Nanobody swaps against Mycobacterium tryptophanase

Target, tryptophanase from Mycobacterium (possibly one domain of it): MVHDEELKLAWALAGFAEPYLNTVERTNIHVRIGVGETFSAICSLITRIVREGAPLPADLVAALTDWLHGYAGTEDEPRLRELIDHMKSAVRHTPTTPSERDYRWG

Starting nanobody binder, numbered sequentially along the chain: QVQLQESGGGLVQPGGSLRLSCAASGSIFSDDIVGWYRQAPGKQREPVAISLSSSSTIYAEPVKGRFTISRDNAQNKVYLQMNSLKPEDTAVYYCWLLQKALLSSSWGQGTQVTVSS

The predicted pose of the binder on its target:
């Protein structure tokens, strides 16, 4: 049974990542979510959001934290936890408009 | 192909309010995703408010408590109520619709909002 909350989370993340995705990437993400590959889509979106330093609302970061709780003990959880923890750190820093030279996050 | 038409933009003083409207040329279903994005000069387009369903909405942090997205699926309209406007809200605001059945999205043409004393 597909979890409605995971599906909502995936679409919310896709919307917040929208400005950073090109047409091919966007289509790929939308198709994956649409066919129920929500876990892999969320992982891809989290990675991209962290790399771009995209601002994410605190309630969405909290939803990601709760979502990860359902995957405790899985192989992917430690890496995902690191990425989400990085997002929590970034939320505490009020991001200024980045310079035009570099929007990437390494 | 659904077409989106925004209206309600304009010039307003800091602290003022505006209500943006977005008329869709076709049906908006309850599980379709609608949103408002904005783009200030020299900046990337950014999400402002995204409605995942009639009861599920996410706002960008800078607009929380000040902006409210709503929709009227019977009339194929989406709204953005913008209160306590600040100069940093100055941007072109775009309506956005993702039709889940088609996995296809549409953008409106944009409406200018200018907040200036």

All structures and effects here come from computation, and none is measured experimentally.

Mutant 1. Q: In the starting binder, Leu52 of CDR2 rests on the target's Lys8, Trp11 and Ala12, and Leu103 of CDR3 on its Val31. What do L52Q and L103I do together? A: Predicted binding is reduced, and the starting design remains the current lead. No reliable pose emerges. A polar amide may suit the largely nonpolar patch under position 52 poorly, but either swap could be responsible.

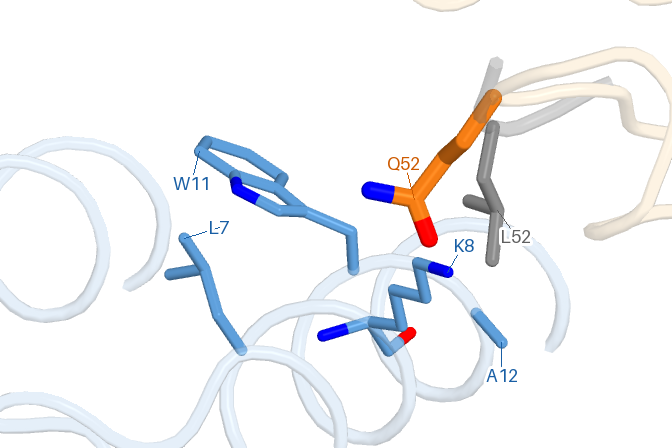
L52Q overlaid on the earlier pose near target Leu7, Lys8, Trp11 and Ala12, with the old side chain gray, the new one orange and target residues blue. These views use one predicted model apiece and draw its polar contacts as dashes; the discussion ignores those that don't recur across predictions.

Mutant 2. Q: The binder's Ile33, in CDR1, lies against target Trp11. What is the effect of I33L? A: The swap is predicted to stabilize the complex, giving a new current lead. Leu33 meets the same tryptophan. Its different branching may fit the ring better, though the contacts alone do not explain the gain.

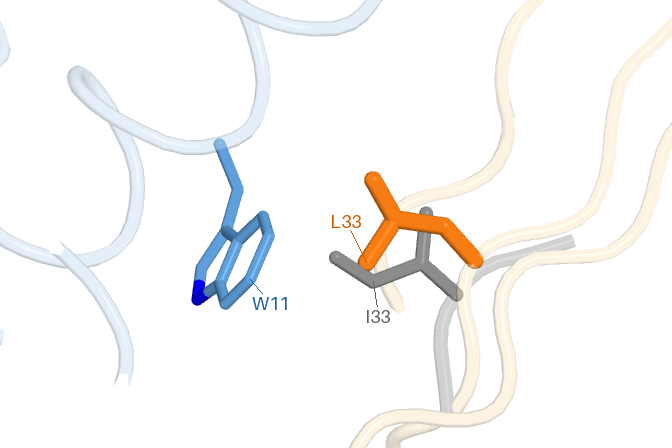
I33L beside target Trp11.

Mutant 3. Q: Binder Leu33 touches target Trp11, Ile58 in CDR2 touches Phe16, Pro57 and Leu60, and Leu103 touches Trp11 and Val31. How does L33I with I58L and L103G fare? A: Predicted binding is greatly reduced, and the swaps are dropped. The binder cannot be placed with confidence. Glycine removes a nonpolar side chain and loosens the loop, a plausible cost, but the other two swaps may contribute.

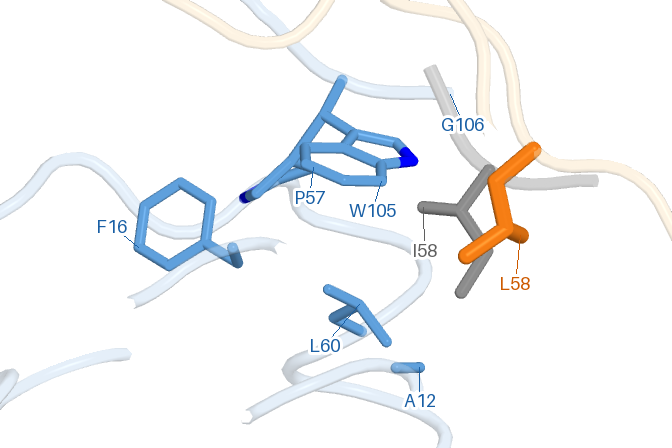
I58L with target Ala12, Phe16, Pro57, Leu60 and Trp105.

Mutant 4. Q: In the binder's CDR3, Lys100 lies on target Trp11, and Leu103 on Trp11 and Val31. What follows from K100Y and L103V? A: The pair is predicted to destabilize the complex severely, so the current lead stands. There is no dependable pose to inspect. A rigid tyrosine might crowd Trp11, or the shorter valine might lose contact.

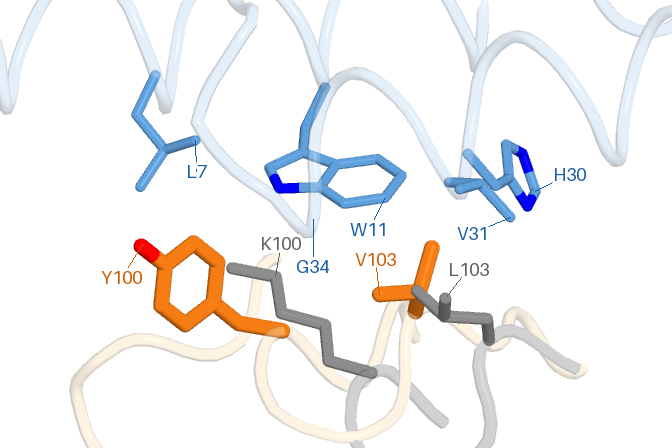
K100Y and L103V near target Trp11, His30 and Val31.

Mutant 5. Q: Binder Leu33 and Leu103 both contact target Trp11, with Leu103 also reaching Val31. What happens with L33Y and L103Y? A: A large reduction in binding is predicted, and neither swap is kept. The model finds no convincing arrangement. Two bulky rings may be more than the space around Trp11 allows.

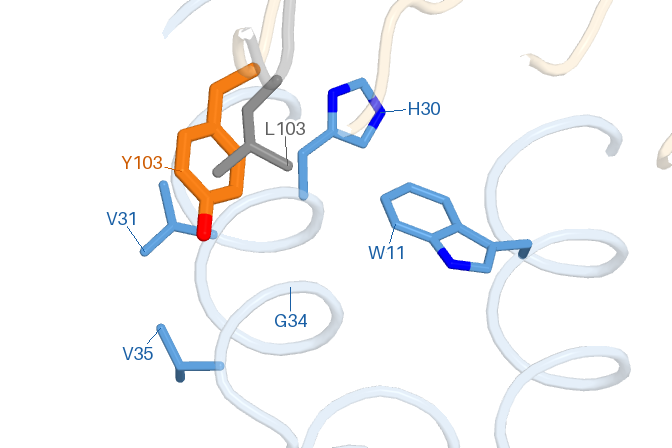
L103Y overlaid on the earlier pose near target Trp11, His30, Val31 and Gly34.

Mutant 6. Q: Leu98, in the binder's CDR3, sits against target Trp11 and His30. What does L98F do? A: This one swap is predicted to destabilize the complex strongly and is discarded. The pose becomes uncertain. Since phenylalanine is also hydrophobic, the likely problem is size or shape, with little room for another ring beside the target's two.

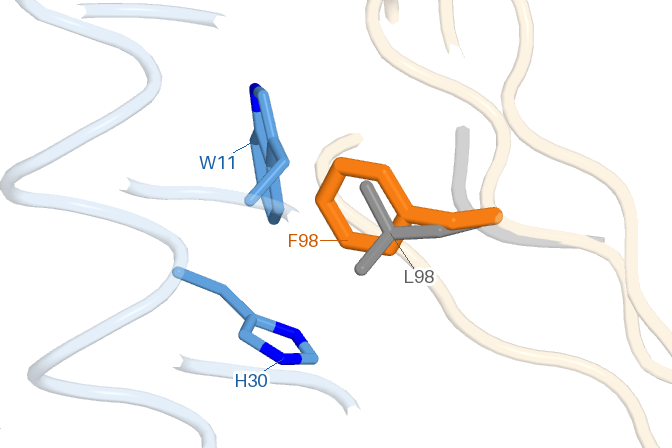
L98F with target Trp11 and His30.

Mutant 7. Q: Binder Leu33 touches target Trp11, while Leu98 touches Trp11 and His30. How do L33K and L98V affect the complex? A: Predicted binding is much reduced, leaving the current lead in place. No trustworthy pose results. Putting a charge into a nonpolar contact may be costly, although the lysine is not tested alone.

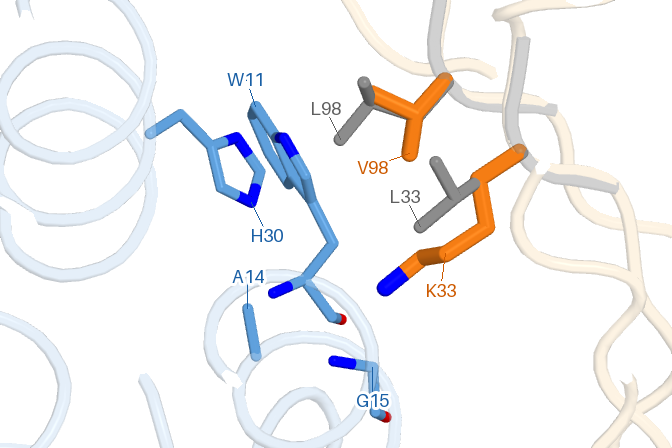
L33K and L98V overlaid on the earlier pose near target Trp11, Ala14, Gly15 and His30.

Mutant 8. Q: Ser56, in the binder's CDR2, only grazes target Lys8, and Leu103 rests on Trp11 and Val31. What comes of S56L with L103V? A: Predicted binding is improved, and both swaps enter the current lead. Leu56 lies against Lys8, probably along its hydrocarbon stem, while Val103 only brushes His30 and Val31. The added contact may explain the gain, but neither swap is isolated. Valine is tolerated here, which casts suspicion on K100Y in mutant 4.

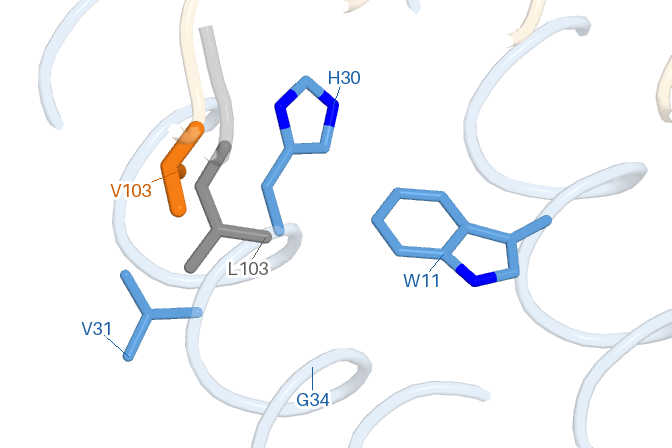
L103V with target Trp11, His30, Val31 and Gly34.

Mutant 9. Q: Binder Leu52 now contacts target Trp11 and Ala12, and Leu98 contacts Trp11 and His30. What is the result of L52V and L98V? A: Together they are predicted to stabilize the complex, and this becomes the current lead. Both valines keep those partners, while binder Trp96 gains contact with target His30 and Val103 settles onto Val31. Shorter side chains may let the surfaces come closer. In hindsight, L33K looks the likelier problem in mutant 7.

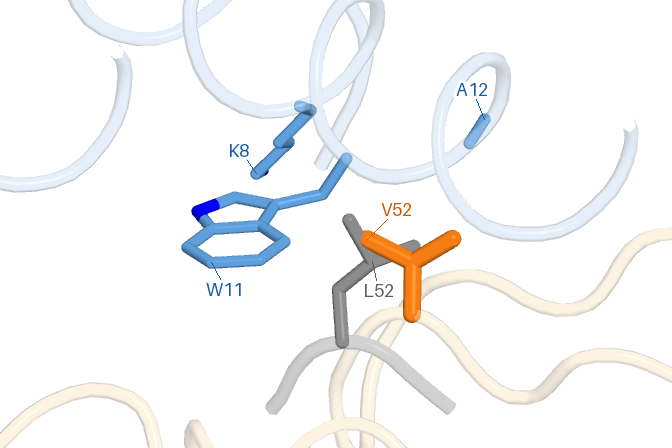
L52V with target Lys8, Trp11 and Ala12.

Mutant 10. Q: Binder Leu56 touches target Lys8 and Trp105, Tyr59 in CDR2 skims Phe16 and Pro57, and Val98 touches Trp11 and His30. How does L56V with Y59P and V98L perform? A: Strong destabilization of the complex is predicted, so none is retained. No pose is reliable. Leu98 is compatible with earlier leads, so proline distorting the backbone at 59 is a likelier cause, perhaps along with lost reach at 56.

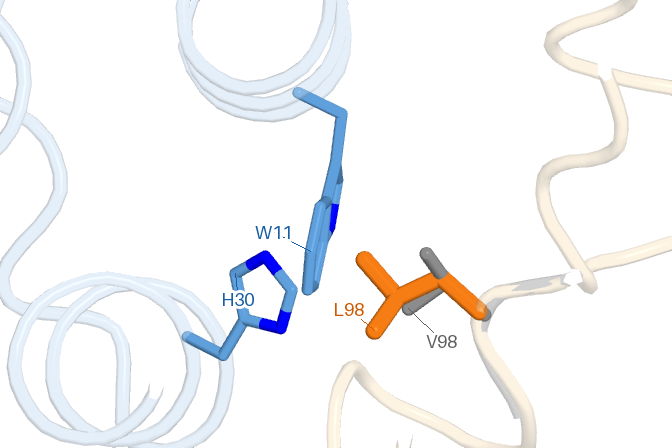
V98L overlaid on the earlier pose near target Trp11 and His30.

Mutant 11. Q: Binder Leu33 and Lys100 lie on target Trp11, and Ile58 on Phe16, Pro57, Leu60 and Trp105. What do L33I, I58Y and K100Q bring? A: Predicted binding is improved, and all three pass into the current lead. Ile33 stays on Trp11, and Gln100 both rests on it and forms a hydrogen bond to it. Tyr58 spans target Ala12, Phe16, Asp59 and Leu60. Elsewhere, binder Tyr37, Gln44 and Trp96 lose packing against target Pro19, Tyr20 and Glu18, respectively. The broad ring and new hydrogen bond may outweigh those losses, but no swap can be credited alone.

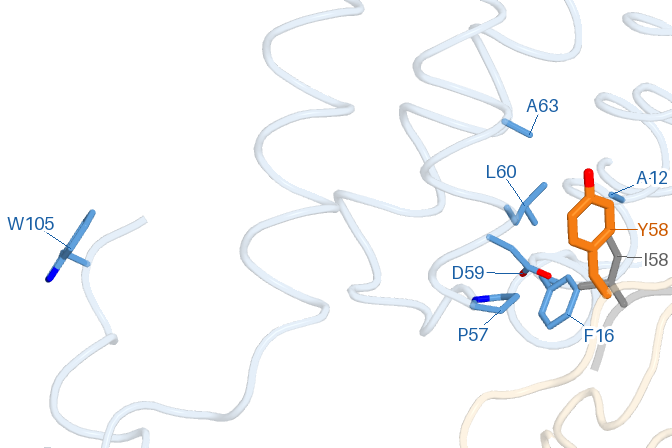
I58Y with target Ala12, Phe16, Pro57, Asp59 and Leu60.

Mutant 12. Q: Binder Val52 covers target Lys8, Trp11 and Ala12, and Leu56 leans on Lys8. What happens after V52A and L56P? A: The complex is predicted to be greatly destabilized, and the current lead is unchanged. The binder's placement is uncertain. Alanine may leave a gap, and proline may bend CDR2 out of shape.

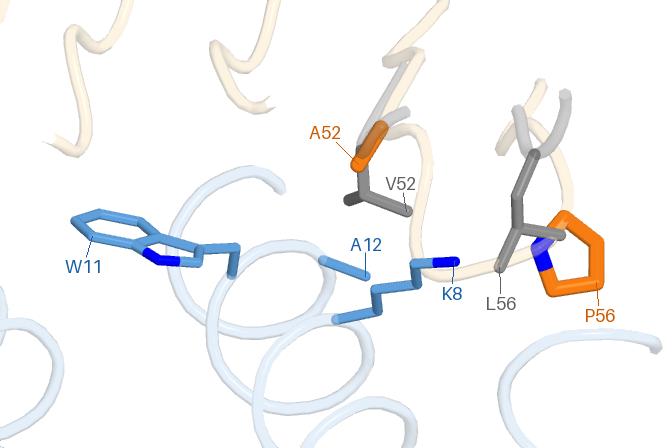
V52A and L56P overlaid on the earlier pose near target Lys8, Trp11 and Ala12.

Mutant 13. Q: The binder's Tyr58 lies across target Ala12, Phe16, Asp59 and Leu60. What does Y58N do? A: Predicted binding is sharply reduced, so tyrosine stays. No credible pose remains. Small, polar asparagine probably cannot cover this mostly hydrophobic patch as tyrosine or isoleucine does.

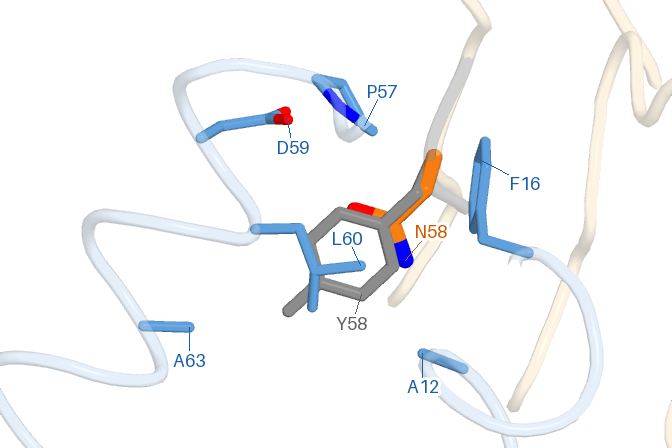
Y58N overlaid on the earlier pose near target Ala12, Phe16, Asp59 and Leu60.

Mutant 14. Q: With binder Tyr58 on the same target residues, Ala12, Phe16, Asp59 and Leu60, what does Y58R do? A: It is predicted to destabilize the complex heavily and is not kept. The model settles on no clear pose. Arginine could in principle pair with target Asp59, but the patch seems to need nonpolar surface more than length or charge.

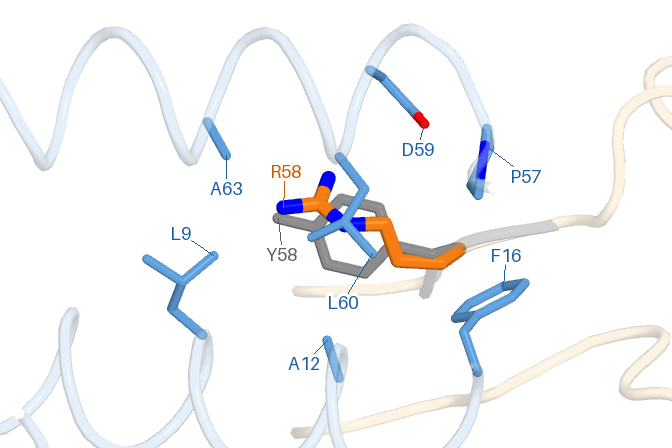
Y58R overlaid on the earlier pose near target Ala12, Phe16, Asp59 and Leu60.

Mutant 15. Q: In the binder's CDR2, Val52 contacts target Lys8, Trp11 and Ala12, Ser53 grazes Lys8, and Tyr59 grazes Phe16 and Pro57. How do V52A, S53G and Y59N fare? A: Binding is predicted to be far weaker, and the current lead holds. The pose is unreliable. V52A recurs from mutant 12, suggesting alanine is too small, though a looser loop or the loss of Tyr59 could also matter.

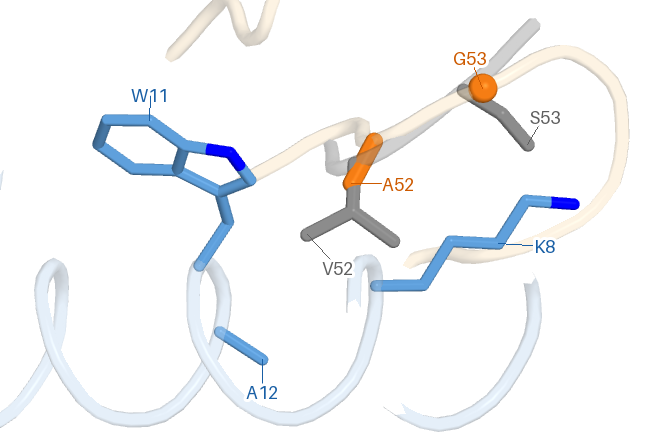
V52A and S53G overlaid on the earlier pose near target Lys8, Trp11 and Ala12.

Mutant 16. Q: Binder Val52 rests on target Lys8, Trp11 and Ala12, Tyr59 skims Phe16 and Pro57, and Ser105 in CDR3 brushes His30. What follows from V52Y, Y59S and S105N? A: The three are predicted to destabilize the complex greatly and are dropped. No well-defined pose appears. Tyrosine may be too large at 52, and binder Tyr59 may support the fold despite its slight contact, but these effects cannot be separated.

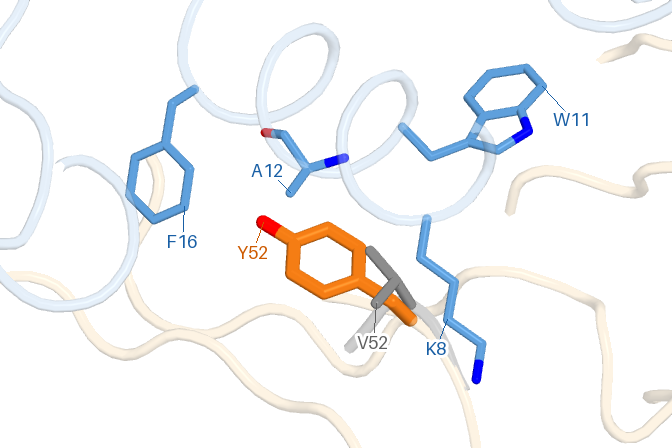
V52Y overlaid on the earlier pose near target Lys8, Trp11, Ala12 and Phe16.

The best design overall is mutant 11, with a confidently modelled interface and predicted binding greatly improved over the start. It carries L52V, S56L, I58Y, L98V, K100Q and L103V, with position 33 back to isoleucine.

Final sequence: QVQLQESGGGLVQPGGSLRLSCAASGSIFSDDIVGWYRQAPGKQREPVAISVSSSLTYYAEPVKGRFTISRDNAQNKVYLQMNSLKPEDTAVYYCWLVQQALVSSSWGQGTQVTVSS

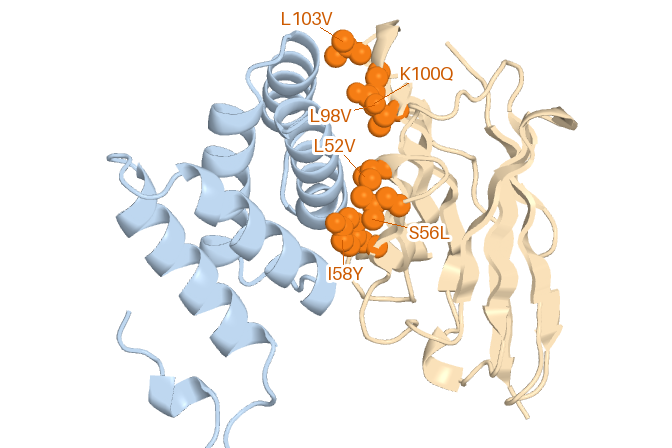
The final complex, with the target pale blue, the binder pale orange and side chains that differ from the start as orange spheres.

The predictions favor surrounding the target's helical Trp11 with modest side chains: isoleucine or leucine at binder position 33, valine at 52 and 98, and a hydrogen-bonding glutamine at 100. Binder Val103 covers target His30 and Val31, and Leu56 covers Lys8. The patch around target Phe16 and Leu60 takes a larger, mostly nonpolar residue, tyrosine at binder position 58. Most of these preferences come from combined swaps.

Other binder contacts persist without being tested. Pro47 and Ile50 lie on target Phe16, and Trp107 on Glu18. Tyr37, Gln44 and Glu61 form hydrogen bonds to the backbone of target Gly15, Pro19 and Ala58, respectively, and Lys64 makes a salt bridge with target Asp59.

The predictions argue most directly against phenylalanine at binder position 98 and asparagine or arginine at 58. Less certainly, they disfavor other added rings around target Trp11, a charge at binder position 33, alanine or glutamine at 52, proline or glycine in the contacting loops, and replacing Tyr59.